Q: The target is a DUF5131 family protein from Helicobacter trogontum: MFNEIPTNVWLGTTIESHRVKDRIELIRDLKANVKWLSCEPLISDLGELDLSGIDWIVAGGESGARARPMQKEWVLKIKKQCKEQNVAFFFKQWGAYGEDGIKRSKKENSAKLDGEIYQEYPQKIHAFILGKLKSRYLNE

The starting binder is a nanobody, numbered sequentially: QVQLQESGGGLVQPGGSLRLSCAASGDDFGIILLGWYRQSPGKQRELVATIIGVSGTDHVYSVKGRFTISRENAKNAWYLQMNSLKPEDTGVYYCHAESIFQSESWGQGTQVTVSS

The predicted pose of the binder on its target:
Amino acid sequence: MFNEIPTNVWLGTTIESHRVKDRIELIRDLKANVKWLSCEPLISDLGELDLSGIDWIVAGGESGARARPMQKEWVLKIKKQCKEQNVAFFFKQWGAYGEDGIKRSKKENSAKLDGEIYQEYPQKIHAFILGKLKSRYLNE
Amino acid sequence: QVQLQESGGGLVQPGGSLRLSCAASGDDFGIILLGWYRQSPGKQRELVATIIGVSGTDHVYSVKGRFTISRENAKNAWYLQMNSLKPEDTGVYYCHAESIFQSESWGQGTQVTVSS
């Protein structure tokens, strides 16, 4: 039988702007169960992304008194590329500036993108979680 | 960090029903597994029912058909409906949440006693 794969190895890196996009390449070839990008705060258009080796992207706007607004077009471009490259997309929140560009509380600005919630997790997470449930159910 | 508080436990006669509630507060980012466990006298804690929230779709698992788990996102709460209760269902019931970052949260437990 195969040796157990490290079940807890999640590897993420922060991609808040186009200037640090090469971090994707840095983690792409590393060994981990789940590799993911934190595009939070998203502060610029990331342009074209090669998401090979990436399982999950979390995107969201900046919070706090010094928050920078997030443009909807930047988010939609990431979402489209996730769909095209079979990467799970999780839109966390608008932050201090809403979809309409108005500064409000984080709760008021919500996590709706074109009226819908897009908070996906990678499919491999589902199998991992089911395995944990089976282990706990049988752990007497 | 999410905090969990159960309610709805108590004493009930065989054949009766109870609905347990779990209220969550605090930071719930990344919570993908939520559910109910129980610990009966002389036994280990065991899964009763769970919801796996992946890709915006809930996947529900319940060990017994008499027990139904449900979720109310607007109240950040989930529930265990227990019907046709039997004495062997007596125990402490715990609500549970787990994040994708391997962080677990447990309630303090609520006693359910099924007795004549």

A: Every structure and binding effect here is a computed prediction, not a measurement.

Q: What does Q102Y, in the binder's CDR3, do?

A: It is predicted to be tolerated, with no real change in binding. Gln102 has no consistent partner, while tyrosine hydrogen-bonds to the backbone of target Asn8 and rests against Asn8, Phe128 and Lys132. The added contacts bring no evident benefit, and the starting design remains the incumbent.

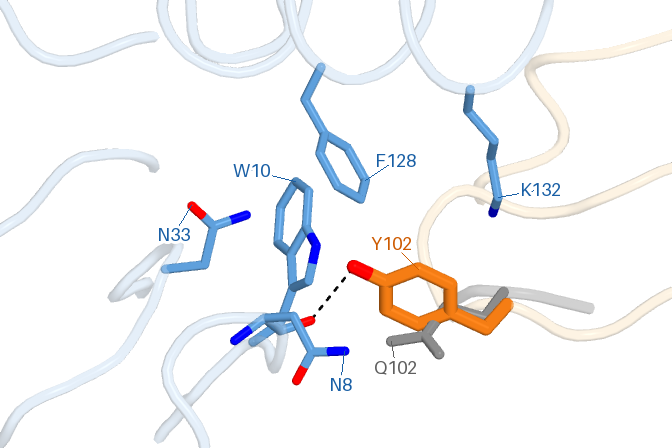
Q102Y near target Asn8, Phe128 and Lys132, with the old side chain gray, the new one orange and target residues blue. Dashes in these pictures mark polar contacts in a single prediction; the discussion ignores those that don't recur across predictions.

Q: And F29H, in CDR1?

A: Predicted binding is weaker, so Phe29 stays. Its ring lies against target Val58, Phe90 and Lys92, whereas the histidine candidate cannot be placed reliably. A smaller, more polar ring probably suits this largely hydrophobic patch less well.

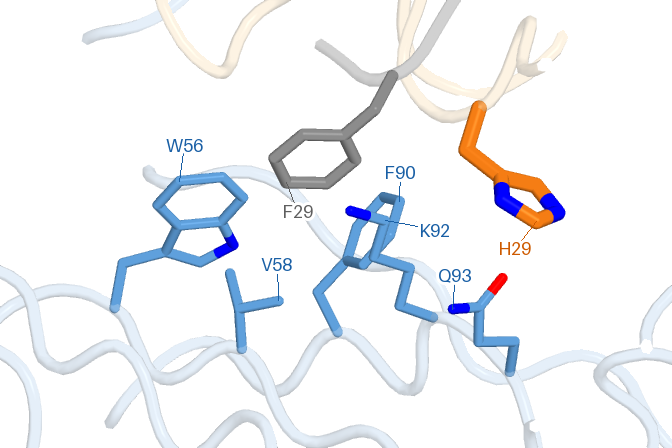
F29H with target Val58, Phe90 and Lys92.

Q: What about I32R in CDR1 together with E98R in CDR3?

A: The pair is predicted to impair binding and is dropped. Binder Ile32 contacts target Tyr121 and Ile129, and binder Glu98 forms salt bridges with target Lys132 and Arg136. The candidate's position is uncertain. Charge in a hydrophobic contact could be responsible, as could arginine facing positive residues.

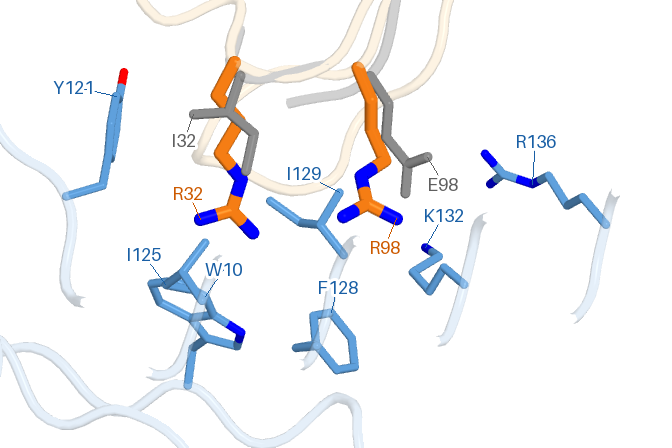
I32R and E98R laid onto the earlier pose, with target Tyr121, Ile129, Lys132 and Arg136.

Q: How does G30L, in CDR1, fare?

A: This candidate is less likely to bind, by the model, and is set aside. Binder Gly30 only grazes target Tyr121, and leucine leaves no dependable binding geometry. Perhaps a side chain has no room here, or the loop needs glycine's backbone freedom.

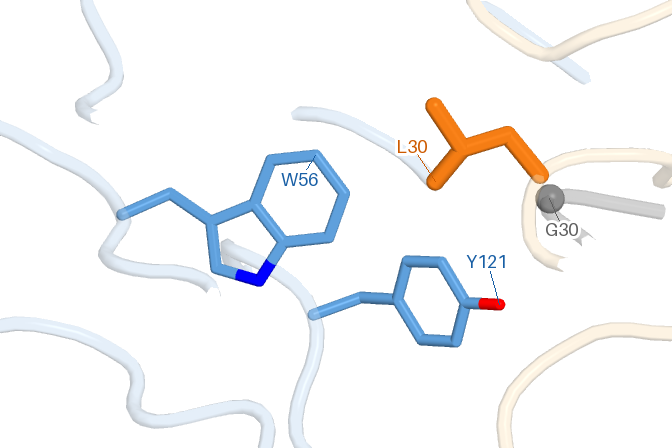
G30L beside target Trp56 and Tyr121.

Q: What follows from I100V, in CDR3?

A: Predicted binding is stronger, making this the incumbent. Isoleucine touches target Trp10, Trp56 and Tyr121. Valine gives up Trp56, keeps the others and adds a hydrogen bond from its backbone to Trp10. The shorter side chain may let the loop settle closer.

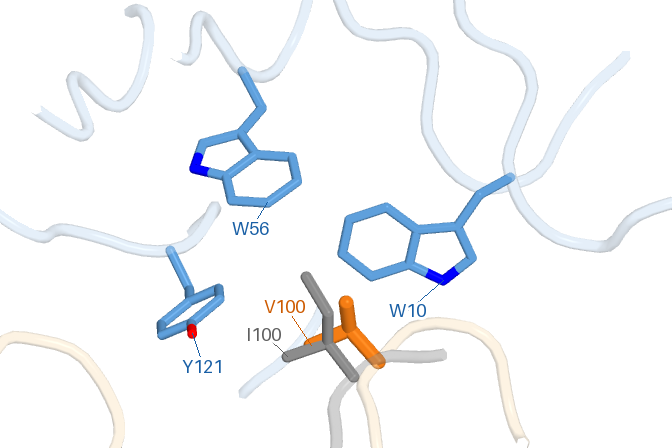
I100V among target Trp10, Trp56 and Tyr121.

Q: And F29Q?

A: It is predicted to diminish binding and is not kept. Phenylalanine now covers target Trp56, Val58, Phe90 and Lys92; glutamine retains only Lys92, hydrogen-bonding to its backbone. Binder Phe101 picks up target Val58 and Phe90, but other binder contacts with target Leu133 and Tyr137 disappear. As with histidine, a polar group seems a poor substitute for the hydrophobic ring.

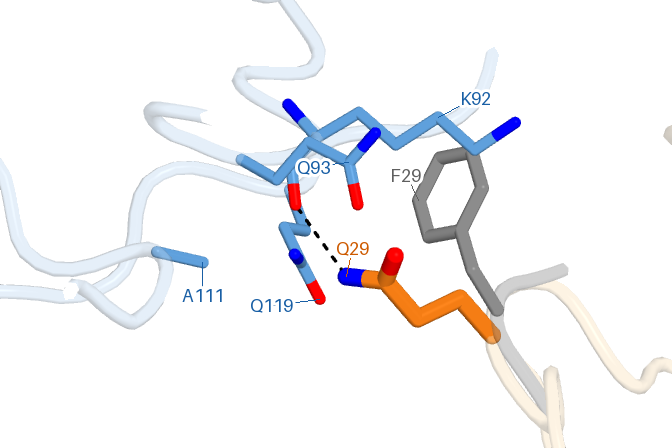
F29Q near target Lys92 and Gln93, with the old binder laid onto the new pose.

Q: What happens with G30W plus E98K?

A: Predicted binding is much weaker, so the incumbent stands. The candidate has no trustworthy placement. Tryptophan adds great bulk where glycine skims target Tyr121, and lysine reverses the charge that pairs with target Lys132 and Arg136. Either or both could be to blame.

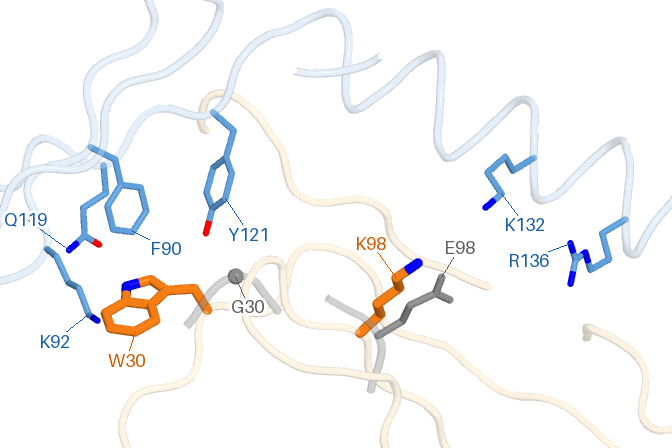
G30W and E98K with target Tyr121, Lys132 and Arg136.

Q: What does S55N, in CDR2, do?

A: The mutation is predicted to improve binding and joins the incumbent. Serine hydrogen-bonds to target His126, while asparagine bonds to the backbone of target Tyr121, a partner its longer reach may favor. Elsewhere, binder Val100 gains target Ile125, and binder Leu33 loses target Ile129.

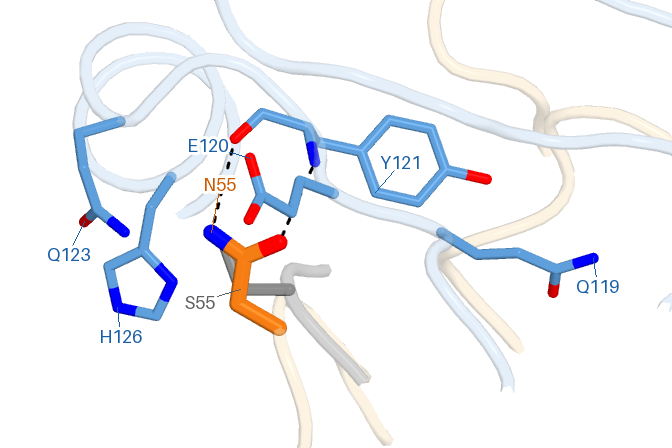
S55N near target Tyr121 and His126.

Q: How about G30R?

A: It is predicted to be severely damaging and is discarded. Glycine's glancing contact with target Tyr121 gives way to a complex that cannot be modelled with confidence. Since leucine also fares poorly, size or backbone shape is a likelier cause than charge alone.

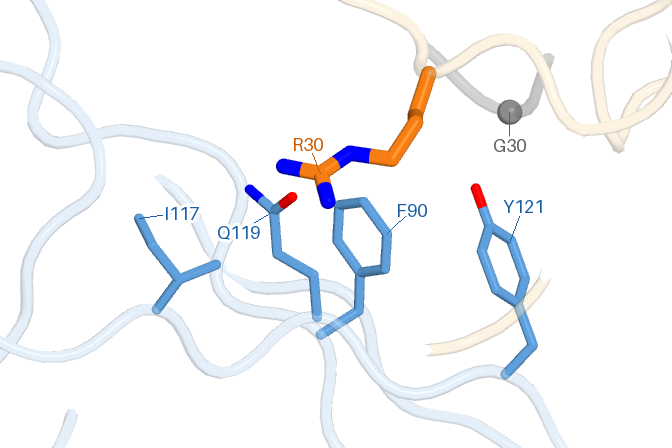
G30R laid onto the earlier pose, with target Phe90, Gln119 and Tyr121.

Q: And G30V with N55L?

A: This candidate is far less likely to bind, by the model, and neither mutation is kept. How it would sit is unclear. Leucine's side chain cannot make asparagine's hydrogen bond to the target Tyr121 backbone, but replacing binder Gly30 might account for the result by itself.

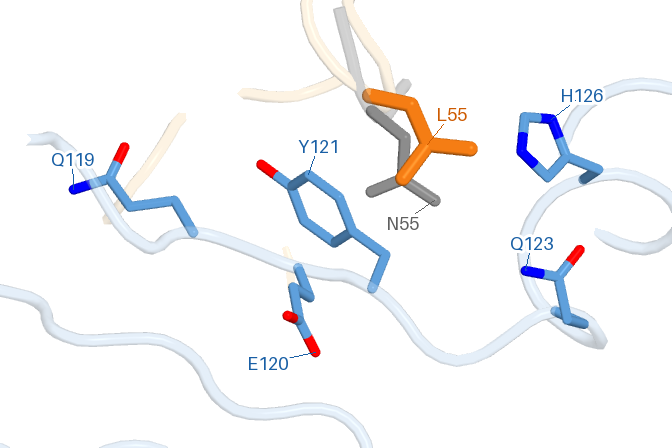
N55L near target Gln119, Tyr121 and His126.

Q: What comes of L33I in CDR1 with I52A in CDR2?

A: Together they are predicted to boost binding, and both are carried forward. Leu33 has no lasting contact in the incumbent, whereas isoleucine meets target Lys132. Alanine at position 52 releases target Ile129 but keeps Leu133. Binder Asp27 gains a salt bridge to target Lys92 and binder His59 reaches target Leu130, while binder Phe101 leaves target Trp10. The nanobody may seat better against the helical surface, though neither mutation can be credited alone.

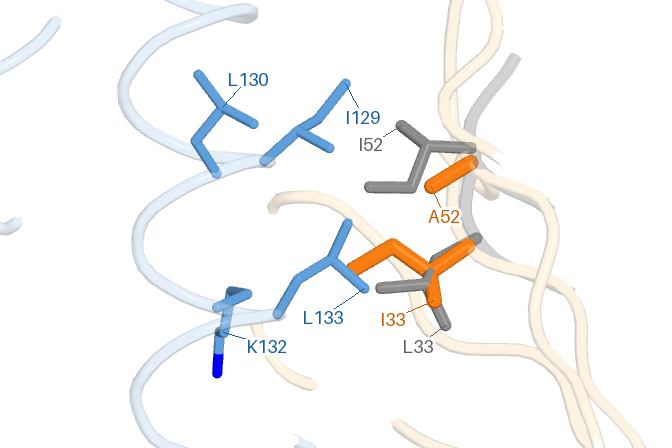
L33I and I52A with target Ile129, Leu130, Lys132 and Leu133.

Q: What about I33P?

A: Predicted binding is weaker, so Ile33 remains. Proline loses the contact with target Lys132. Binder His59 gains target His126, but the binder's Asp27 salt bridge goes, as does its Ile32 contact with target Phe128. Proline's constrained backbone may distort CDR1.

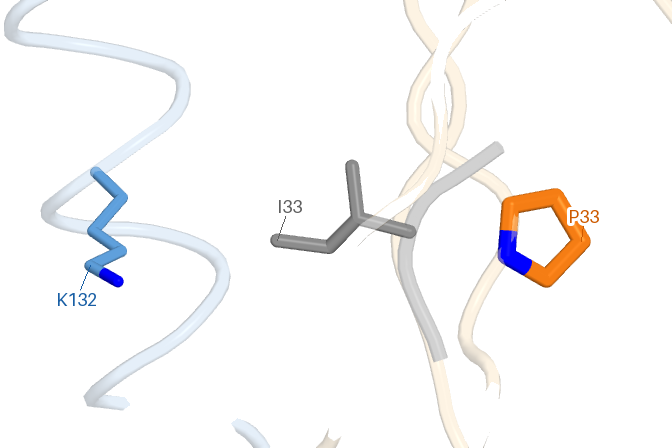
I33P beside target Lys132.

Q: And N55D?

A: It is predicted to be advantageous and becomes the incumbent. By now Asn55 merely brushes target Gln119, Glu120 and Tyr121. Aspartate brushes only Gln119, and binder Ile32 loses target Tyr121. These contacts do not explain the gain.

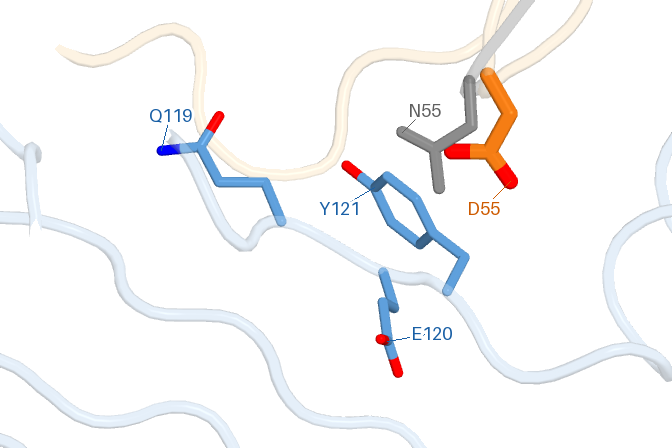
N55D near target Gln119, Glu120 and Tyr121.

Q: How do V54L in CDR2 and S103R in CDR3 fare?

A: They are predicted to diminish binding and are left out. Valine touches target Tyr121 and Ile125, leucine only Tyr121. Neither serine nor arginine at position 103 engages the target consistently. Losing Ile125 is a plausible cause, but arginine could act indirectly.

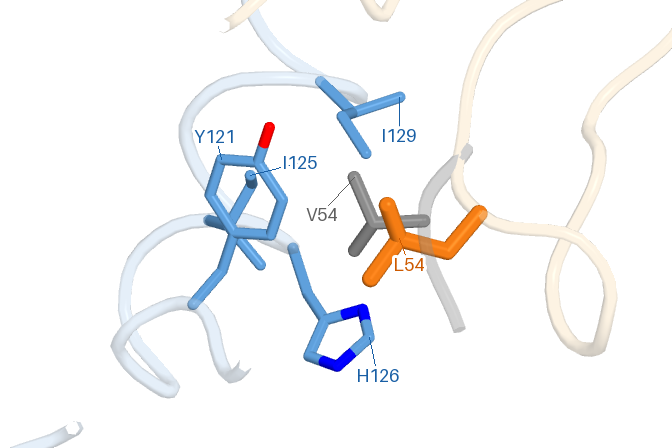
V54L with target Tyr121 and Ile125.

Q: What about A52I with T57K, both in CDR2?

A: This pair is predicted to impair binding, so the incumbent holds. Isoleucine adds target Ile129 and Lys132 to alanine's Leu133 contact, while position 57 finds no regular partner either way. Binder Ile32 and Phe101 gain contacts, but binder His59 loses target Leu130. That contact arrived alongside Ala52, hinting that a small residue fits better, although the lysine's effect cannot be separated.

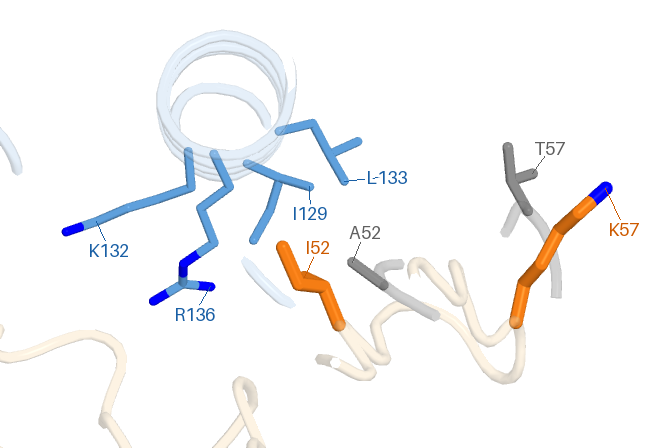
A52I and T57K with target Ile129, Lys132, Leu133 and Arg136.

Q: Which design comes out best overall?

A: The one carrying L33I, I52A, S55D and I100V. Its predicted binding is much stronger than the starting design's, with moderate confidence in the interface.

Its sequence is: QVQLQESGGGLVQPGGSLRLSCAASGDDFGIIILGWYRQSPGKQRELVATIAGVDGTDHVYSVKGRFTISRENAKNAWYLQMNSLKPEDTGVYYCHAESVFQSESWGQGTQVTVSS

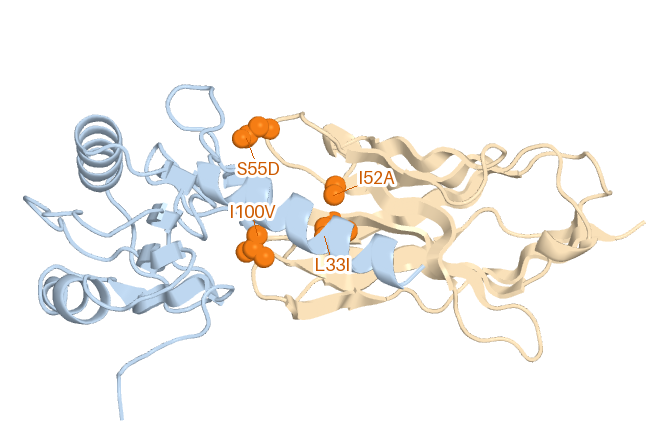
The final complex, with the target pale blue, the binder pale orange and side chains that differ from the start as orange spheres.

Q: What does this target want from a binder?

A: The predictions favor hydrophobic cover for its strands: binder Phe29 against target Trp56, Val58, Phe90 and Lys92, binder Phe101 against target Trp36 and Trp56, and a compact binder Val100 against target Trp10 and Ile125.

Along the target's helical stretch from Ile125 to Tyr137, they favor modest aliphatic side chains at binder positions 32, 33, 52 and 54, supported by the binder's His59, Tyr61, Leu47 and Tyr37. Acidic groups complement the target's positive charges, with binder Glu98 facing Lys132 and Arg136 and binder Asp27 facing Lys92. Aspartate is preferred at binder position 55, for unclear reasons.

On the binder, the predictions argue against replacing Gly30, polar residues at 29, proline at 33 and, judging only from paired mutations, positive charge at 32 or 98. Extra contacts alone do not ensure stronger predicted binding.